Target, the bacterial UPF0225 protein G3446_18985 (possibly one domain of it): MKTAACPCGSGSAYADCCGRFIDAQAIPETAEDLMRSRYVAYAKARTCYLSATWHPSTRPADLSPDPAIRWIGLKILSSEAGGPADSQGWVEFVARYKVQGRAHRLQERSYFLREQGRWLYVSGDFGAD

Starting binder, a nanobody: QVQLQESGGGLVQAGGSLRVSCAASGRTSNIYAMAWFRQAPGKEREFLAAMRIGFVKYYGDSVRGRFTISRDYAKNSVDLQLDGLRPEDTAVYYCAASQSSSSFRNTDTYLYWGQGTQVTVSS

Modelled complex:
């Protein structure tokens, strides 16, 4: 039985953190929980989860994660709204990844909507500065 | 300060294939997405395909199934493979880069543009 830490960097075991959403039936209650789970889904190539948590207006037609990418860390910088009582929210984060031995970083401020009780990823851009 | 340079355009017969490439240079760490558009004379620029970090791909409806966007890490380029070409695919093909993913189909999303490469499809 593995008790590995969640790749999202929360400090909790995967099964008690993002695994609740990706591998089981729990639904993220906040935009941040969804964002963390989507990062982990990228890291684990869980494309059905990514597609199911994508807002239909922006959902890609072709979701083919590149196996050459290794995600190596996530840090949440800030959140705006996105709580259990909200219908929209923003989460800013830095994700780090490696390709062909070189490290890269992605800083994004992601936008989320809550529809029919589910948080959905809509879009993102670079964060402030 | 990102510079984009397209290459690979040319003349091809209908039904043929062509690969256009977009090399990015400068401060490329700030690029969130790269896209291909085309513009025929007298028409607006048309969205063809986009690829964001995490390698999610988007395609325009008119080219889905015929065009394929990909990343060449060795060349630091984003390529568009054009298959099943038709005379109506004749256009200048433009590479674009964005720091945002808000609207991949909207030209206003893209801050940086290349000079374009001509693709001409003869019957």
């Amino acid at each position: 039985m593995k008790t590995a830490a969640c790749p999202c960097g929360s400090g909790s075991a995967y099964a008690d953190c993002c695994g609740r959403f990706i591998d089981a039936q729990a639904i993220p209650e906040t935009a941040e929980d969804l964002m963390r789970s989507r990062y982990v889904a990228y890291a684990k190539a869980r494309t059905c989860y990514l597609s199911a948590t994508w807002h239909p207006s922006t959902r890609p037609a072709d979701l083919s994660p590149d196996p050459a990418i290794r995600w190596i860390g996530l840090k949440i910088l800030s959140s705006e709204a996105g709580g259990p009582a909200d219908s929209q929210g923003w989460v800013e984060f830095v994700a780090r990844y490696k390709v062909q031995g070189r490290a890269h970083r992605l800083q994004e401020r992601s936008y989320f909507l809550r529809e029919q009780g589910r948080w959905l990823y809509v879009s993102g851009d670079f964060g402030a500065d | 300060q990102v510079q984009l340079q397209e290459s690979g355009g040319g003349l091809v017969q209908a039904g043929g294939s062509l690969r256009v490439s977009c090399a990015a240079s400068g401060r490329t760490s700030n690029i969130y997405a790269m896209a291909w558009f085309r513009q025929a004379p007298g028409k607006e620029r048309e969205f063809l395909a986009a690829m964001r970090i995490g390698f999610v791909k988007y395609y325009g409806d008119s080219v889905r199934g015929r065009f394929t966007i990909s990343r060449d890490y060795a060349k630091n380029s984003v390529d568009l493979q054009l298959d099943g070409l038709r005379p109506e695919d004749t256009a200048v093909y433009y590479c674009a880069a964005s720091q945002s993913s808000s609207s991949f189909r909207n030209t206003d999303t893209y801050l940086y543009w290349g000079q374009g490469t001509q693709v001409t499809v003869s019957s």

The site spanned target strands (Y97, L106, E108, Y121, G124), helical Y42, and loops around P60 and F126. Binder CDR2 lay against the largely hydrophobic target residues Y42, W54, P60 and L63, while CDR3 paired backbones with target G124 and F126. Numbering is sequential along each chain, without an antibody scheme. All structures and outcomes were computed, and none was measured in a laboratory. Each step was compared with the template, the best design up to that point.

Step 1 replaced Y with F at position 32, R with N at 52, and F with D at 55. Y32 (CDR1) had contacted target L106, E108 and F126, hydrogen-bonding to E108. In CDR2, R52 had bonded to target Y121, and F55 had rested on target D66 and I69. Predicted binding was weaker. The variant could not be placed reliably, though an acid near target D66 was one plausible liability.

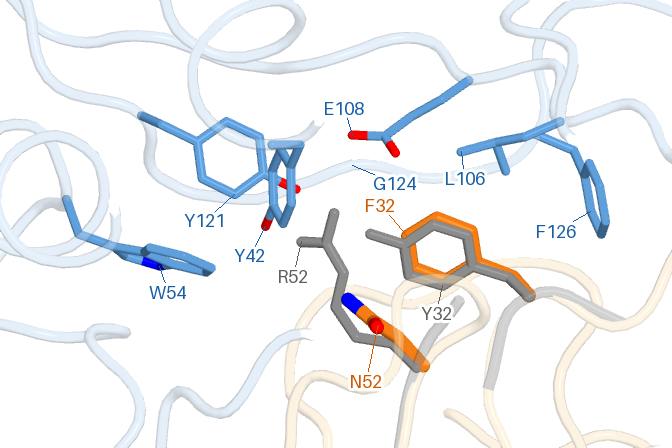
Binder Y32F and R52N, overlaid on the template's pose near target E108, Y121 and F126, with old side chains gray, new ones orange and target residues blue. Dashes in these pictures mark polar contacts in a single prediction; the discussion ignores those that don't recur across predictions.

Step 2 changed R to Y at position 52, the hydrogen-bond partner of target Y121. Predicted affinity was about level. The tyrosine found no lasting contact, binder F55 reached target Y42, and binder K57 stopped packing on target D62. The bond to Y121 appeared dispensable.

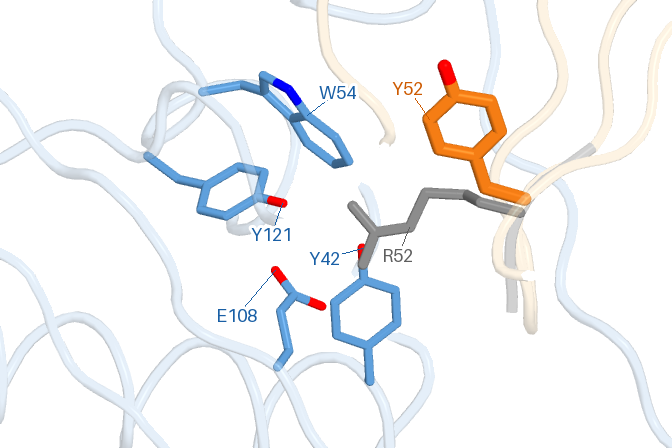
Binder R52Y near target W54, E108 and Y121.

Step 3 changed F to M at position 55, which had lain on target D66 and I69. Predicted binding hardly moved. Methionine only grazed target S64, P65, D66 and I69, and binder Q99 lost its packing on target F126. The aromatic ring seemed unnecessary here.

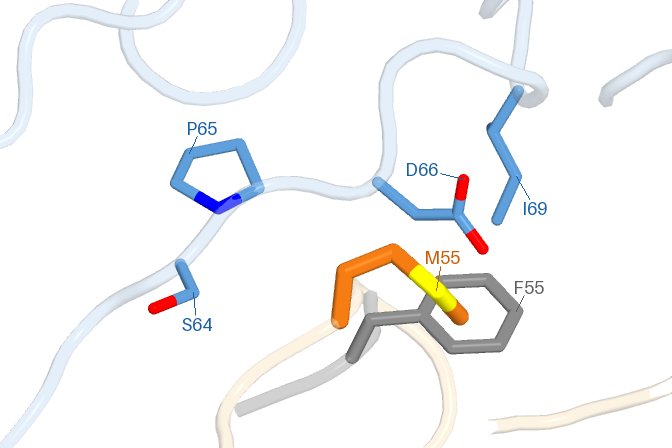
Binder F55M beside target S64, P65, D66 and I69.

Step 4 changed R to L at position 52, again replacing the partner of target Y121. Predicted affinity held steady. Leucine made no persistent contact, binder F55 gained target Y42, and binder I53 lost target Y97. This template apparently did not need the positive charge.

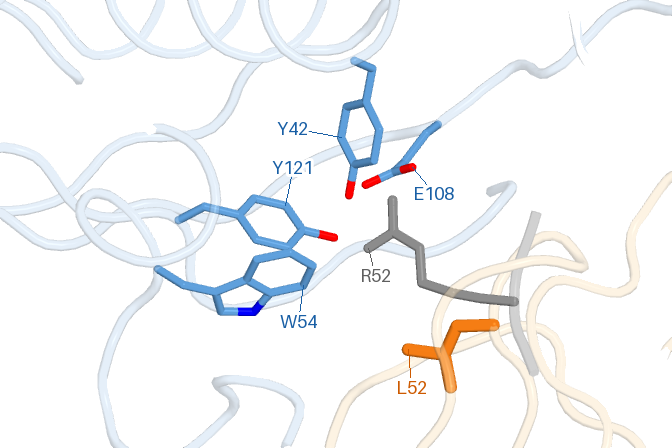
Binder R52L near target W54, E108 and Y121.

Step 5 combined Y to W at position 32 with Y to H at 59 (CDR2). The former tyrosine had touched target L106, E108 and F126, the latter target D62. Predicted binding was essentially unchanged. W32 kept only F126, and H59 hydrogen-bonded to D62, perhaps offsetting packing lost at binder I53, F55 and K57.

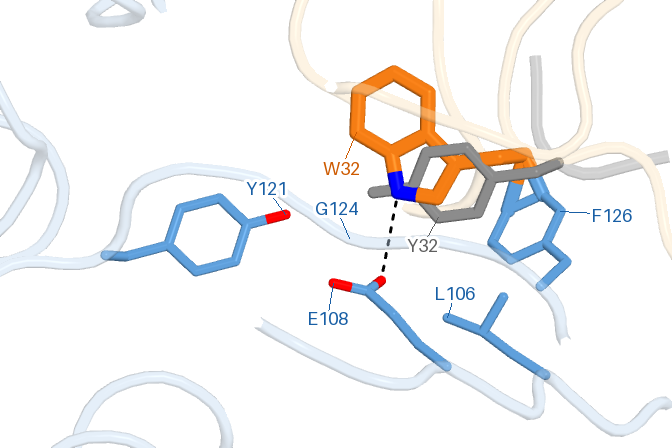
Binder Y32W near target L106, E108 and F126.

Step 6 changed Y to K at position 58 (CDR2) and Q to L at 99 (CDR3). Y58 had rested on target P60, and Q99 had both packed and paired backbones with target F126. The pair was predicted to diminish binding. No dependable pose emerged. Rings stack well on proline, so losing Y58 may have mattered, but neither replacement was tested alone.

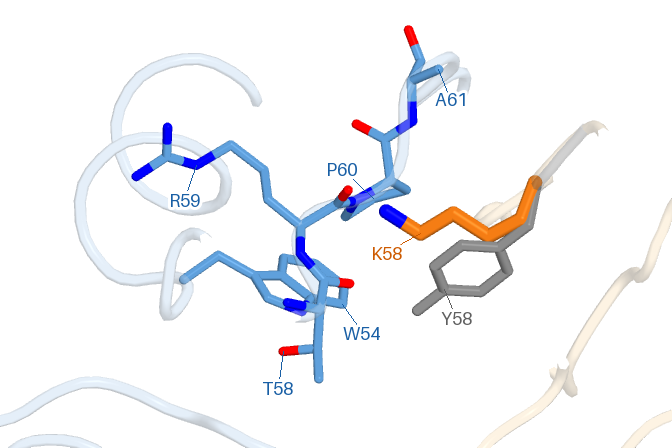
Binder Y58K, overlaid on the template's pose near target W54 and P60.

Step 7 changed N to E at position 30 (CDR1), R to D at 52, and S to T at 101 (CDR3). N30 had brushed target F126, R52 had bonded to target Y121, and S101 had bonded to the target G124 backbone. Predicted affinity fell. The binder's placement was uncertain. The added acids may have been repelled by target E108, D125 or D129, although no single cause was isolated.

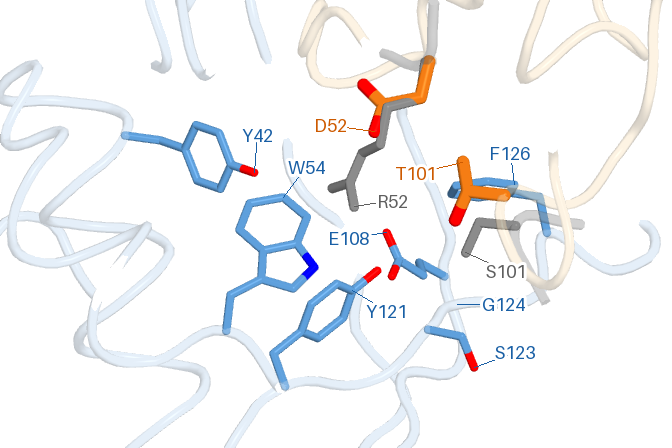
Binder S101T and R52D near target E108, Y121 and G124.

Step 8 changed S to T at position 100 (CDR3), in light contact with target G124 and D125. Predicted binding stayed much the same. Threonine instead skimmed target F126 and G127. Binder S29 and F55 gained backbone hydrogen bonds to target H104 and S64, while binder I53, Q99 and S101 lost contacts, suggesting an even trade.

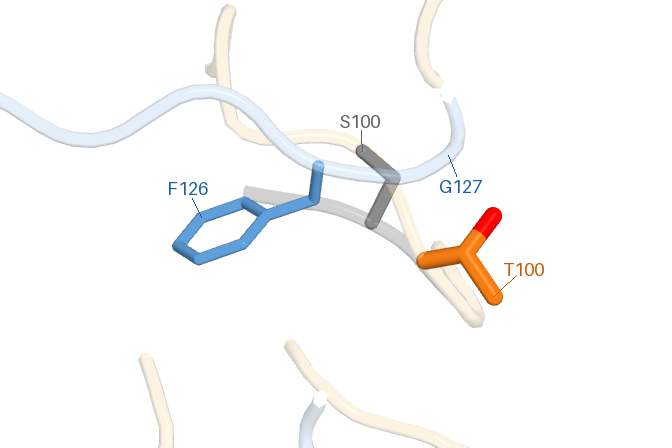
Binder S100T near target F126 and G127, with the old binder overlaid on the new pose.

Step 9 paired Y to L at position 32 with I to L at 53 (CDR2). Y32 had touched target L106, E108 and F126, and I53 target Y97 and L106. Predicted affinity showed no clear shift. Both leucines contacted L106, and L32 also met target D125 and F126. Hydrophobic packing seemed to suffice without the bond to E108.

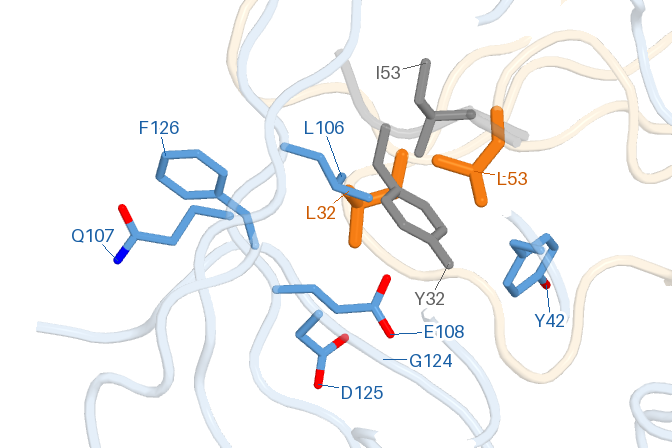
Binder Y32L and I53L near target L106, D125 and F126.

Step 10 changed I to Y at position 31 (CDR1), which had only grazed target F126. Predicted binding was comparable. The tyrosine settled on no target residue, so its extra bulk apparently went unused.

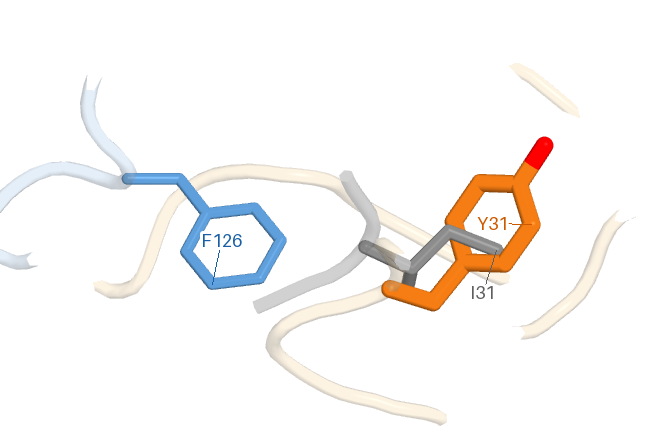
Binder I31Y near target F126.

Step 11 changed I to R at position 31, the same marginal contact with target F126. Predicted binding was stronger, and this variant became the template. Arginine hydrogen-bonded to the target G127 backbone. Binder R52 and S101 now packed on F126, while binder Y32 gave up its firm contacts. A long, positive hydrogen-bond donor probably suited this acidic end of the target, as isoleucine and tyrosine had not.

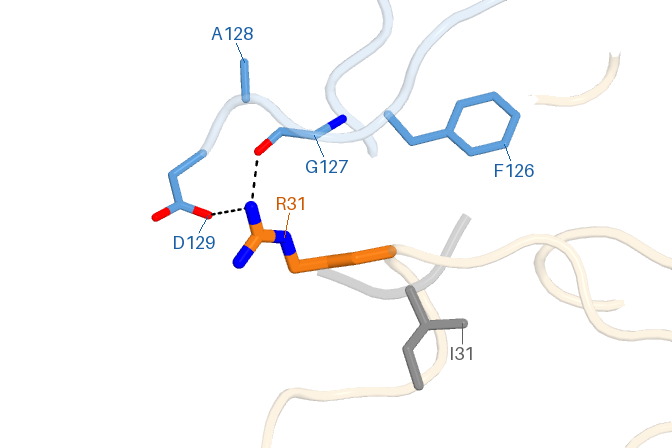
Binder I31R beside target F126, G127 and D129.

Step 12 changed G to T at position 54 (CDR2), which had brushed target D66 and I69. Predicted affinity remained similar. Threonine lightly touched target I69 and W71, and binder A33 reached target F126. There seemed to be room for a small side chain but little for it to grip.

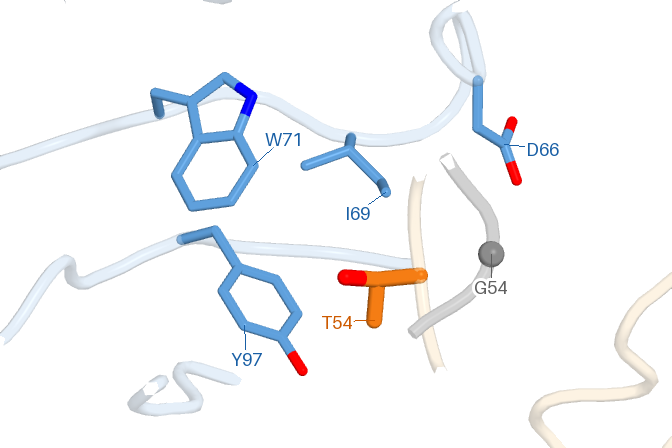
Binder G54T near target D66, I69 and W71.

Step 13 changed Y to E at position 32 and K to G at 57 (CDR2). In this template, Y32 had merely skimmed target F126, and K57 target P60 and D62. Predicted affinity dropped. E32 packed on F126 and G57 kept the faint contacts, which did not explain the loss. Both replacements made the binder more negative against an acidic surface, and glycine may also have loosened CDR2.

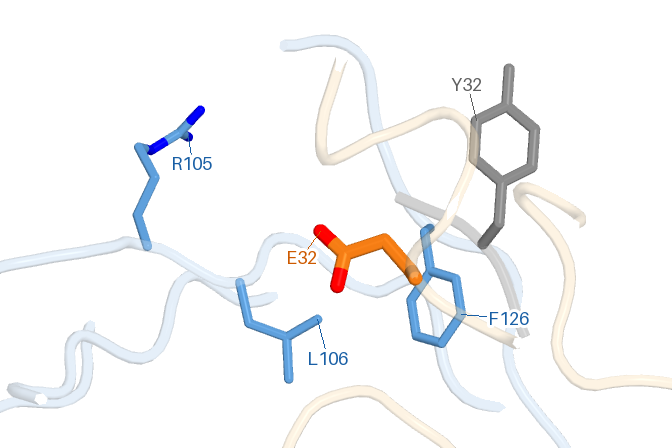
Binder Y32E near target L106 and F126.

Step 14 changed F to M at position 55 and Q to L at 99. F55 had by then been lying on target Y42, W71 and L106, and Q99 had paired backbones with target F126. The combination was predicted to boost binding and was carried forward. M55 nestled against target Y42, S64 and P65, pairing backbones with S64, while L99 preserved the F126 bond. Binder R52 gained packing on target L106 and a bond to the target Q107 backbone. Flexible methionine may have fitted this pose better, but it had been neutral alone in step 3, and L99 had belonged to the unfavorable pair in step 6, so neither could be credited separately.

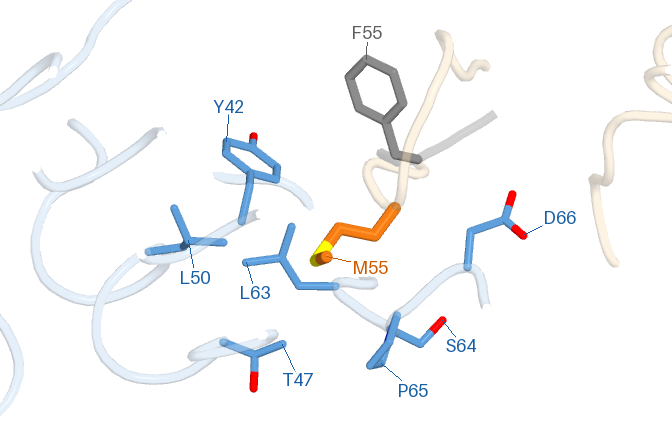
Binder F55M near target Y42, S64 and P65.

Step 15 changed T to P at position 28 (CDR1), S to T at 101, and F to I at 104 (CDR3). T28 and F104 had lacked stable contacts, whereas S101 had bonded to the target G124 backbone and packed on target F126. Predicted affinity rose, and the variant became the template. T101 kept serine's contacts, and P28 and I104 formed no lasting ones. Binder Y32 reached target D129 and binder S100 bonded to the G124 backbone, while binder R52 and Y58 lost bonds to the backbones of target Q107 and T58. The gain may have come indirectly from loop shape, with each replacement's share unknown.

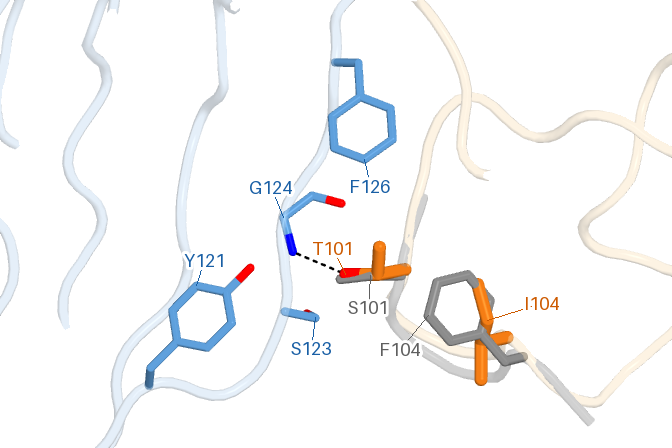
Binder S101T and F104I near target Y121, G124 and F126.

The best design overall carried the replacements from steps 11, 14 and 15. Its predicted binding was far stronger than that of the starting nanobody, and its interface was modelled with confidence.

Final binder: QVQLQESGGGLVQAGGSLRVSCAASGRPSNRYAMAWFRQAPGKEREFLAAMRIGMVKYYGDSVRGRFTISRDYAKNSVDLQLDGLRPEDTAVYYCAASLSTSSIRNTDTYLYWGQGTQVTVSS

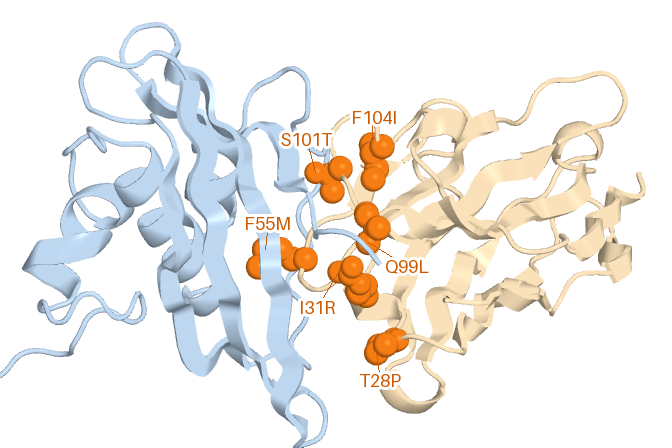
The final complex, with the target pale blue, the binder pale orange and the changed side chains as orange spheres.

The predictions favored positive, hydrogen-bonding side chains facing the target's acidic residues. Binder R31, the only replacement to raise predicted affinity alone, ultimately joined binder R27 in salt bridges to target D129, which also accepted hydrogen bonds from binder Y32 and Y112. Binder R52, though replaceable early, ended in a salt bridge with target E108.

The favored design also covered the hydrophobic surface with nonpolar or aromatic side chains: binder I53 on target I69, Y97 and L106, M55 and V56 on target Y42, Y58 on target P60, and framework Y73 on target I69 and V99. Backbone pairing joined binder M55, L99 and T101 to target S64, F126 and G124, with a small hydroxyl side chain suiting position 101. Extra bulk alone at binder position 31, 54 or 100 brought no predicted benefit. The predictions argued against adding acids at binder positions 30, 32, 52 and 55, or giving up K57 or Y58, although each of these was tested only in combination.